Scientist: The target is a tail fiber assembly protein from the pseudomallei group: MITNEQLTFCVQQLYPGTANGQDYWIGHAVDANGNQRAPAAIFRWGRTDLRPPAPSEIGPLWAQYERAFNSMKADRAARNRREALLKAADAAVGRAADAGMDPTPFRKYRQALRDITAQSGYPMSIDWPEEPTI

The starting nanobody, numbered sequentially, is: QVQLQESGGGLVQAGGSLRLSCAASGRTSGIESMGWYRQAPGKERELVATIFDNGITNYADSVRGRFTIARDNAKNTVYLQMNSLNPEDTAVYYCNAFKPYRSPSQFRDYWGQGTQVTVSS

The predicted pose of the binder on its target:
């Protein structure tokens, strides 16, 4: 079942520079409990200079862009995880210094986190650095 | 809380025309779009045409140029003018409407009972 984000991505590939909530409104039908019950659809179209994609165009667009979407999602997820781990690493460096311990293993860990985007498998395959134990 | 009533279906010869109507009643304020779907025996329901609240339309490729959707906002009624009908257009035609529900990304959908269109060769 295509999601709002997947359909938005497809429409943005067809019309670069456009946005959900500005140029068109994408959503999904819900049941009485608010759970998604149908694939995402375009419920409002605000661009009189552009044609809404025909229903038959969405499948081919998704087939064409699915890999790019999955890569973008993996990149975003990796950056979110990295942000959380960097925050914890910054705190660990501070605690090691306050305790009179050598902070070098935590600083190396922090730099390895910053460098994950340079890995050859990024973003689909990531070797996450292990947090030092001391 | 939206009721949809279709009319105008029937039997027609190939090359003929039909006009379907769908009247919306109940809590109709806030309907963002209305449209027509169809379902032939043994097939999945497919979108035929959509009209948005600003009058912009969208069509399935198989009906583009032959079918026209129009909306009378004063009557909360949509019409589907079907020209140059062929036997492959034989289906139950369903009116639908979408209305916002709790957030900009969530909608409730409403469906009519359907009207049969049969195109004989």
């Amino acid at each position: 079942m295509i999601t709002n984000e997947q359909l938005t991505f497809c429409v943005q590939q067809l019309y670069p520079g456009t946005a959900n909530g500005q140029d068109y409104w994408i959503g999904h039908a819900v049941d009485a409990n608010g759970n998604q019950r149908a694939p995402a659809a375009i419920f409002r179209w605000g661009r009189t200079d552009l044609r809404p994609p025909a229903p038959s165009e969405i499948g081919p667009l998704w087939a064409q862009y699915e890999r790019a979407f999955n890569s973008m999602k993996a990149d975003r997820a990796a950056r979110n995880r990295r942000e959380a781990l960097l925050k914890a690493a910054d705190a660990a460096v501070g605690r090691a210094a306050d305790a009179g311990m050598d902070p070098t293993p935590f600083r190396k860990y922090r730099q390895a986190l910053r460098d994950i985007t340079a890995q050859s498998g990024y973003p689909m395959s990531i070797d996450w650095p292990e947090e030092p134990t001391i | 809380q939206v009721q949809l009533q279709e009319s105008g279906g029937g039997l027609v010869q190939a090359g003929g025309s039909l006009r379907l109507s769908c009247a919306a009643s109940g809590r109709t304020s806030g309907i963002e779009s209305m449209g027509w779907y169809r379902q032939a025996p043994g097939k999945e329901r497919e979108l035929v045409a959509t009209i948005f609240d600003n009058g912009i339309t969208n069509y399935a490729d198989s009906v583009r140029g032959r079918f026209t959707i129009a909306r009378d906002n004063a009557k909360n009624t949509v019409y589907l003018q079907m020209n140059s009908l062929n036997p492959e257009d034989t289906a139950v035609y369903y009116c639908n409407a979408f209305k916002p529900y709790r957030s900009p990304s969530q909608f409730r959908d409403y469906w009519g009972q359907g009207t049969q269109v049969t195109v004989s060769s």

All structures and binding outcomes here are computed, not measured.

Would you keep or drop F to L at position 52 of the binder? This CDR2 ring rests against target I42, F43, R44 and W45.

Colleague: Drop it; predicted binding suffers badly. No reliable pose emerges. Leucine probably cannot cover the surface the ring does.

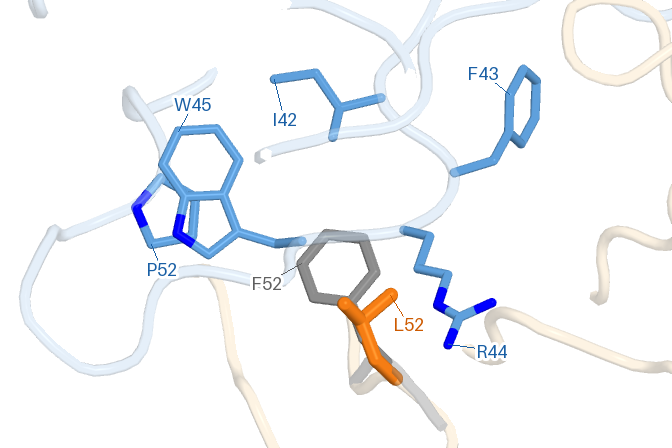
F to L at position 52, overlaid on the earlier pose, with the old side chain gray, the new orange, and target I42, F43, R44 and W45 blue. These views use one predicted model apiece and draw its polar contacts as dashes; the text counts only contacts that most of the models share.

Scientist: Evaluate D to Y at position 53, N to K at 54, Y to F at 59 and F to S at 98. D53 has no stable contact, N54 hydrogen-bonds to target W45's backbone, Y59 grazes target A54 and P55, and F98 meets target F43.

Colleague: Predicted affinity falls sharply, with no dependable pose. Losing the ring at 98 may contribute, but the mutations can't be separated.

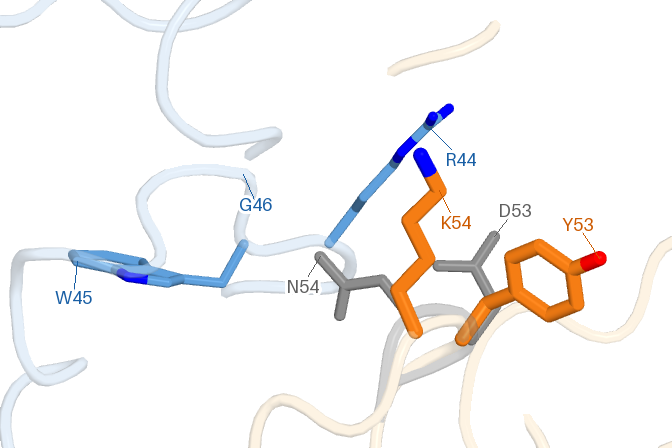
N to K at 54 and D to Y at 53, overlaid on the earlier pose near target R44, W45 and G46.

Scientist: Does D to W at position 109 enhance affinity? In CDR3, D109 touches target A29 and forms a salt bridge with target R37.

Colleague: No, modelled affinity diminishes. Tryptophan contacts target A29 and A38, which apparently doesn't repay the lost charge pair.

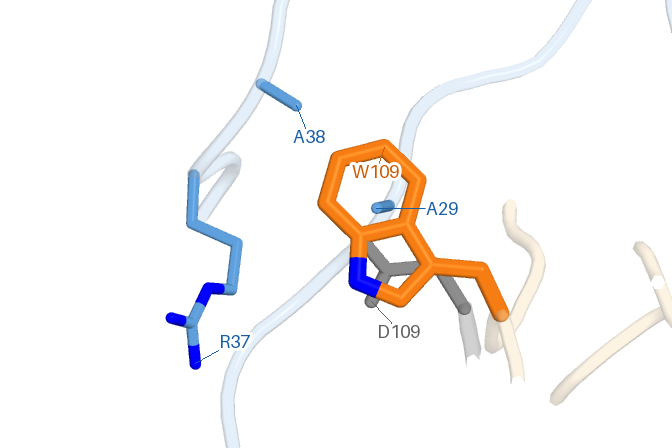
D to W at 109, with target A29, R37 and A38.

Scientist: Should I worry about N to F at position 54, given that hydrogen bond to target W45?

Colleague: No, predicted binding holds about steady. The ring leans on target T48, and binder S33 gains a hydrogen bond to target F43's backbone, perhaps offsetting the lost one. N54 stays.

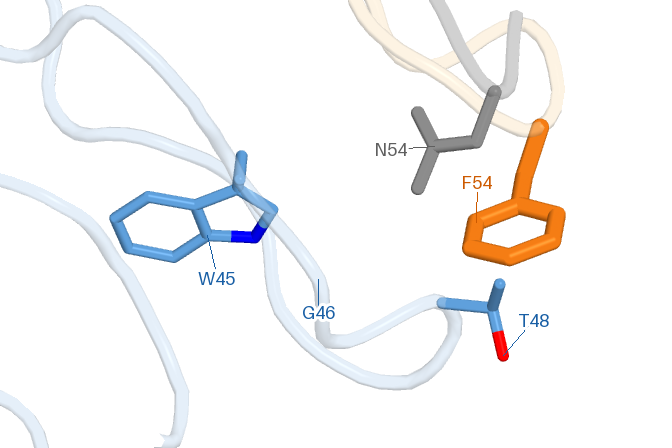
N to F at 54, with target W45, G46 and T48.

Scientist: Keep or drop F to W at position 98, where CDR3 meets target F43?

Colleague: Either way; computed binding hardly shifts. Tryptophan retains that contact and adds target H28 and A29, so a larger ring seems to fit without helping. The working design remains the original.

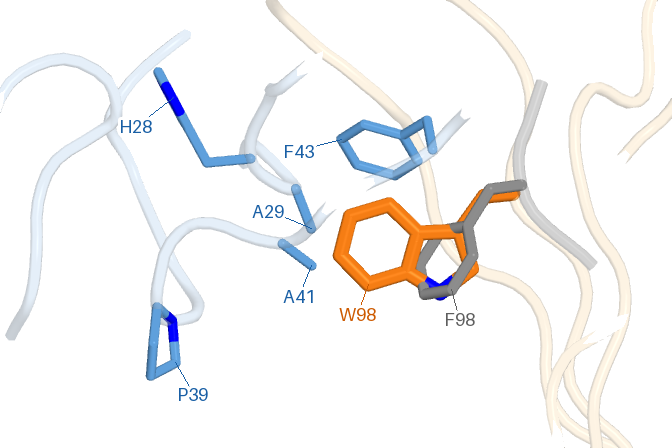
F to W at 98, with target H28, A29 and F43.

Scientist: Assess S to T at position 105. This CDR3 serine pairs backbone to backbone with target H28.

Colleague: Predicted affinity increases, and this mutant becomes the working design. The pairing persists, T105's backbone hydrogen-bonds to target N4, and binder E32 gains a salt bridge with target R44. Branched threonine may favor an extended backbone suited to the target's strand.

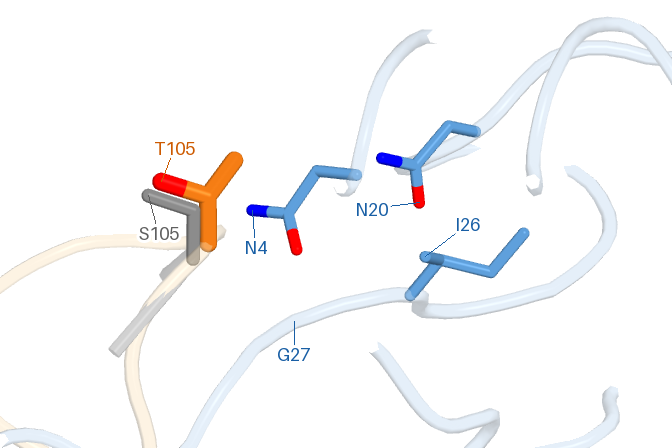
S to T at 105, with target N4, N20, I26 and G27.

Scientist: Does Y to L at position 101 improve on that? The CDR3 tyrosine lies against target V30.

Colleague: No, expected affinity is comparable, so Y101 stays. Leucine only brushes that valine, suggesting the contact contributes little.

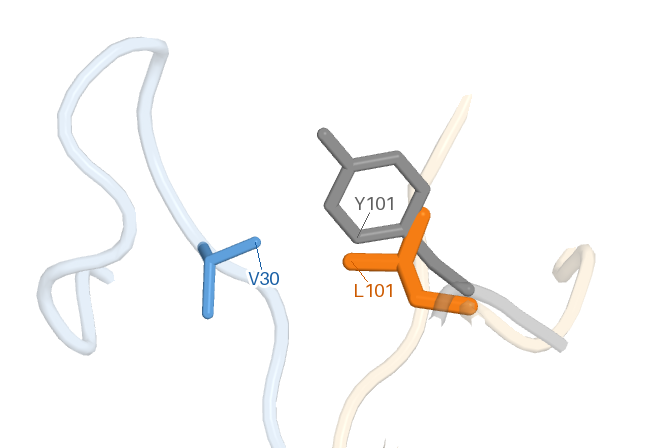
Y to L at 101, with target V30.

Scientist: Should I fear combining F to L at position 52, I to V at 56, P to A at 104 and D to S at 109? F52 covers target I42 through W45 and P52, while I56 contacts target W45, T48 and P52. P104 skims target W25, I26 and F43, and D109 holds target A29 and R37.

Colleague: Yes, binding is predicted to worsen greatly, and the pose is uncertain. Leucine at 52 is damaging alone, so it could be explanation enough.

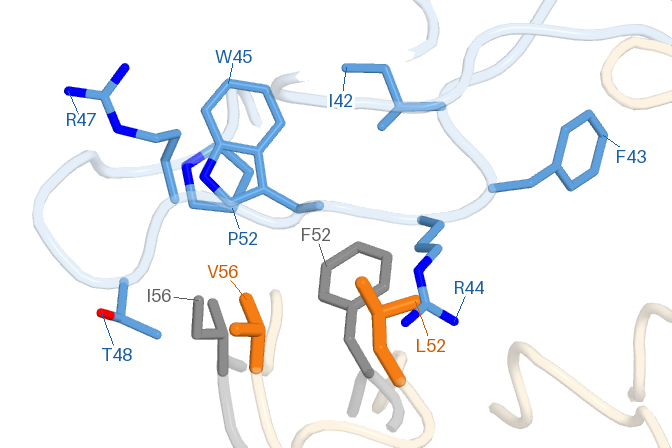
F to L at 52 and I to V at 56, with target F43, W45, T48 and P52.

Scientist: Would you keep F to V at position 52, N to M at 54, T to N at 105 and F to L at 107? F52 occupies that same patch, N54 bonds to target W45, and T105 to target N4 and H28. CDR3's F107 contacts target G27, H28, A29, A41 and F43.

Colleague: Drop them; modelled binding is far weaker, with no trustworthy placement. Removing two interface rings is a plausible cause.

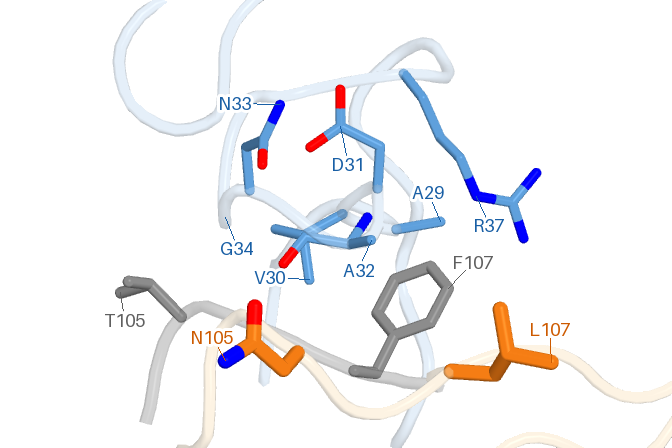
F to L at 107 and T to N at 105, overlaid on the earlier pose near target A29 through G34.

Scientist: Evaluate E to T at position 32, F to Y at 52, I to V at 56 and N to S at 58. CDR1's E32 touches target F43 and pairs with target R44. F52 and I56 share target W45 and P52, while N58 contacts target P52 and hydrogen-bonds to target P53's backbone.

Colleague: Computed affinity increases, and all four enter the working design. Y52 preserves the ring's contacts and hydrogen-bonds to target I42's backbone. T32 bonds to target F43's backbone and rests against target R44. V56 keeps isoleucine's partners, while S58 makes only glancing contact. Binder D53 now forms a salt bridge with target R44, and D109 gains a backbone bond with target V30. The added backbone bonds may help, but no single mutation can be credited.

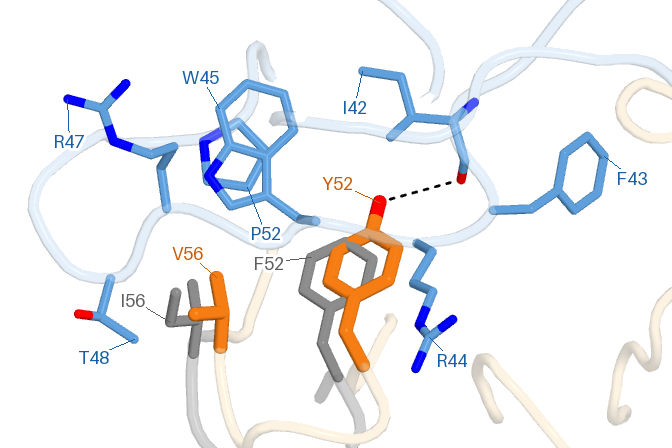
F to Y at 52 and I to V at 56, with target I42 through W45, T48 and P52.

Scientist: Does R to Y at position 108 strengthen binding? This CDR3 arginine lies along target loop residues D31 and A32.

Colleague: No, predicted affinity is similar, and R108 stays. Tyrosine meets target V30 instead. Binder S58, P100 and F107 gain packing while S33 and Y52 lose their hydrogen bonds, possibly an even trade.

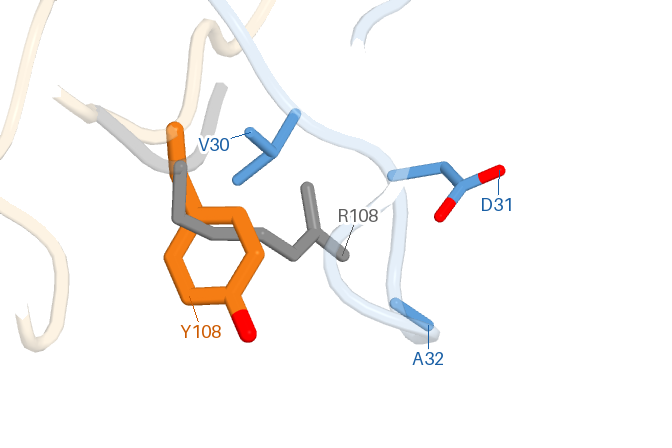
R to Y at 108, with target V30, D31 and A32.

Scientist: Could S to N at position 33, Y to M at 52, Y to F at 101 and F to M at 107 wreck binding? All four originals hydrogen-bond to the target's backbone: S33 at F43, Y52 at I42, Y101 at A32 and G34, and F107 at H28 and V30.

Colleague: Yes, binding is predicted to be much worse, and no convincing pose appears. Flexible methionines may substitute poorly for the flat rings at 52 and 107, though neither mutation is isolated.

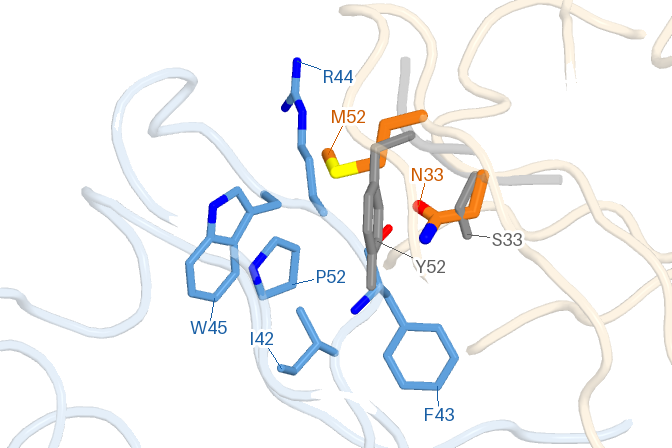
Y to M at 52 and S to N at 33, overlaid on the earlier pose near target I42 through W45.

Scientist: Keep or drop F to D at position 107 alone? Besides its backbone bonds, F107 presses against target G27 and F43.

Colleague: Drop it; expected binding suffers severely, leaving no reliable pose. Aspartate probably sacrifices packing while putting a charge against a nonpolar surface.

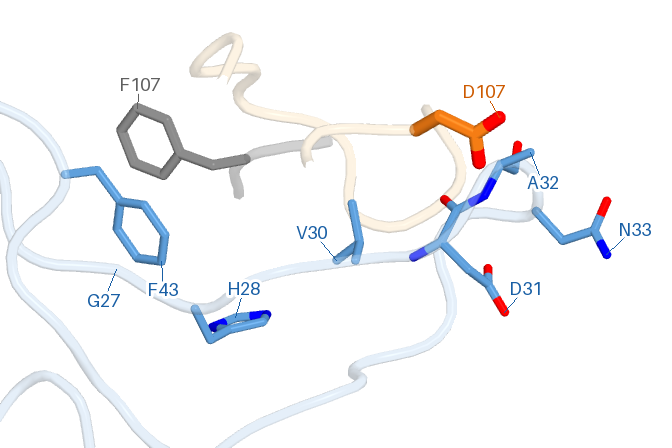
F to D at 107, overlaid on the earlier pose near target G27, H28, V30 and F43.

Scientist: What is the effect of Y to Q at position 101? Y101 contacts target V30 and G34 and has those two loop hydrogen bonds.

Colleague: Nothing discernible in predicted affinity, so Y101 remains. Glutamine just grazes target V30, binder F98 loses target A29, and D109 loses its backbone bond. These contacts seem dispensable.

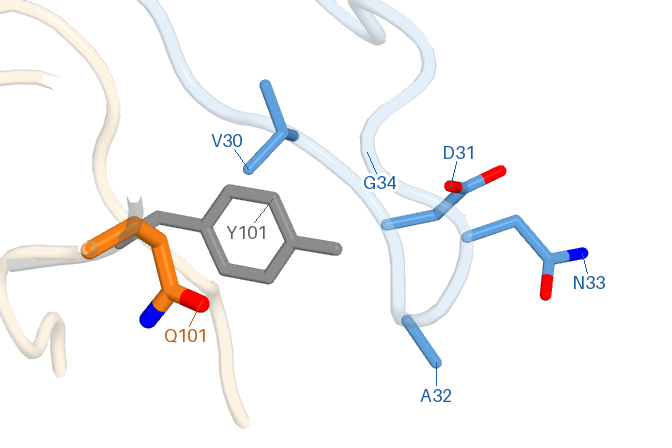
Y to Q at 101, with target V30 through G34.

Scientist: Is affinity enhanced by D to Y at position 109? D109 has its backbone bond to target V30 and salt bridge to target R37.

Colleague: No, computed affinity diminishes, so D109 stays. Tyrosine sits against target A29, and several contacts elsewhere come and go. As with tryptophan, the salt bridge disappears, which likely explains the decline.

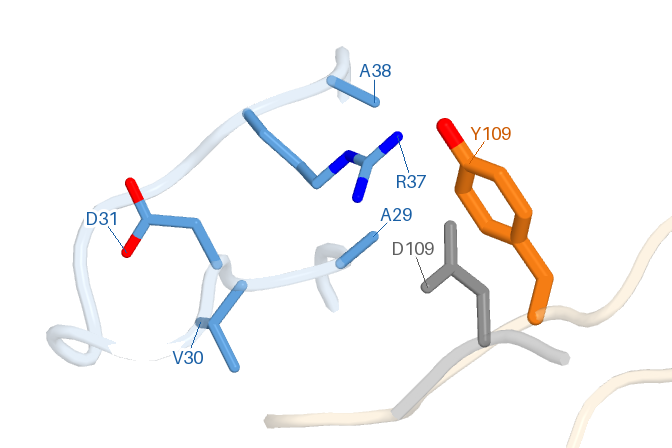
D to Y at 109, with target A29, V30 and R37.

Scientist: Which design is best overall?

Colleague: The one carrying T32, Y52, V56, S58 and T105. It is predicted to bind far better than the original, with moderate confidence in its interface: QVQLQESGGGLVQAGGSLRLSCAASGRTSGITSMGWYRQAPGKERELVATIYDNGVTSYADSVRGRFTIARDNAKNTVYLQMNSLNPEDTAVYYCNAFKPYRSPTQFRDYWGQGTQVTVSS

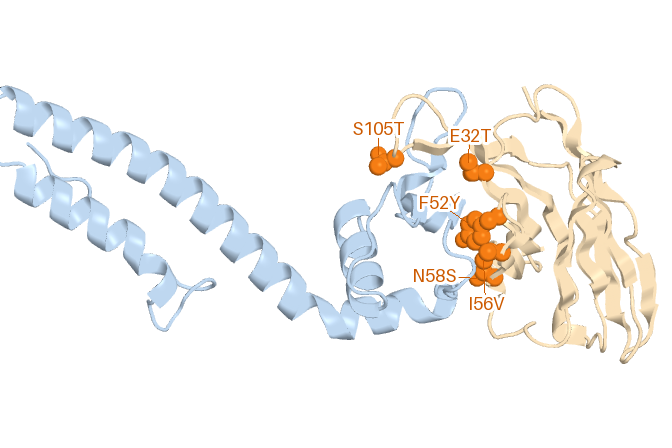
The final complex, with the target pale blue, the binder pale orange, and side chains differing from the start as orange spheres.

Scientist: What does this target want from a binder?

Colleague: The predictions favor an aromatic ring at binder position 52, against target I42 through W45, and phenylalanine at 107, against target G27 and F43. They also favor aspartate at 109 opposite target R37, and threonine at 105, where CDR3 pairs with the target's strand. Binder T32, Y52, V56 and S58 are supported only as a set.

Binder positions 54, 98, 101 and 108 tolerate the single mutations tried, without predicted gain. The predictions argue against aliphatic replacements at 52, aspartate at 107, and bulky aromatics in place of the charge at 109.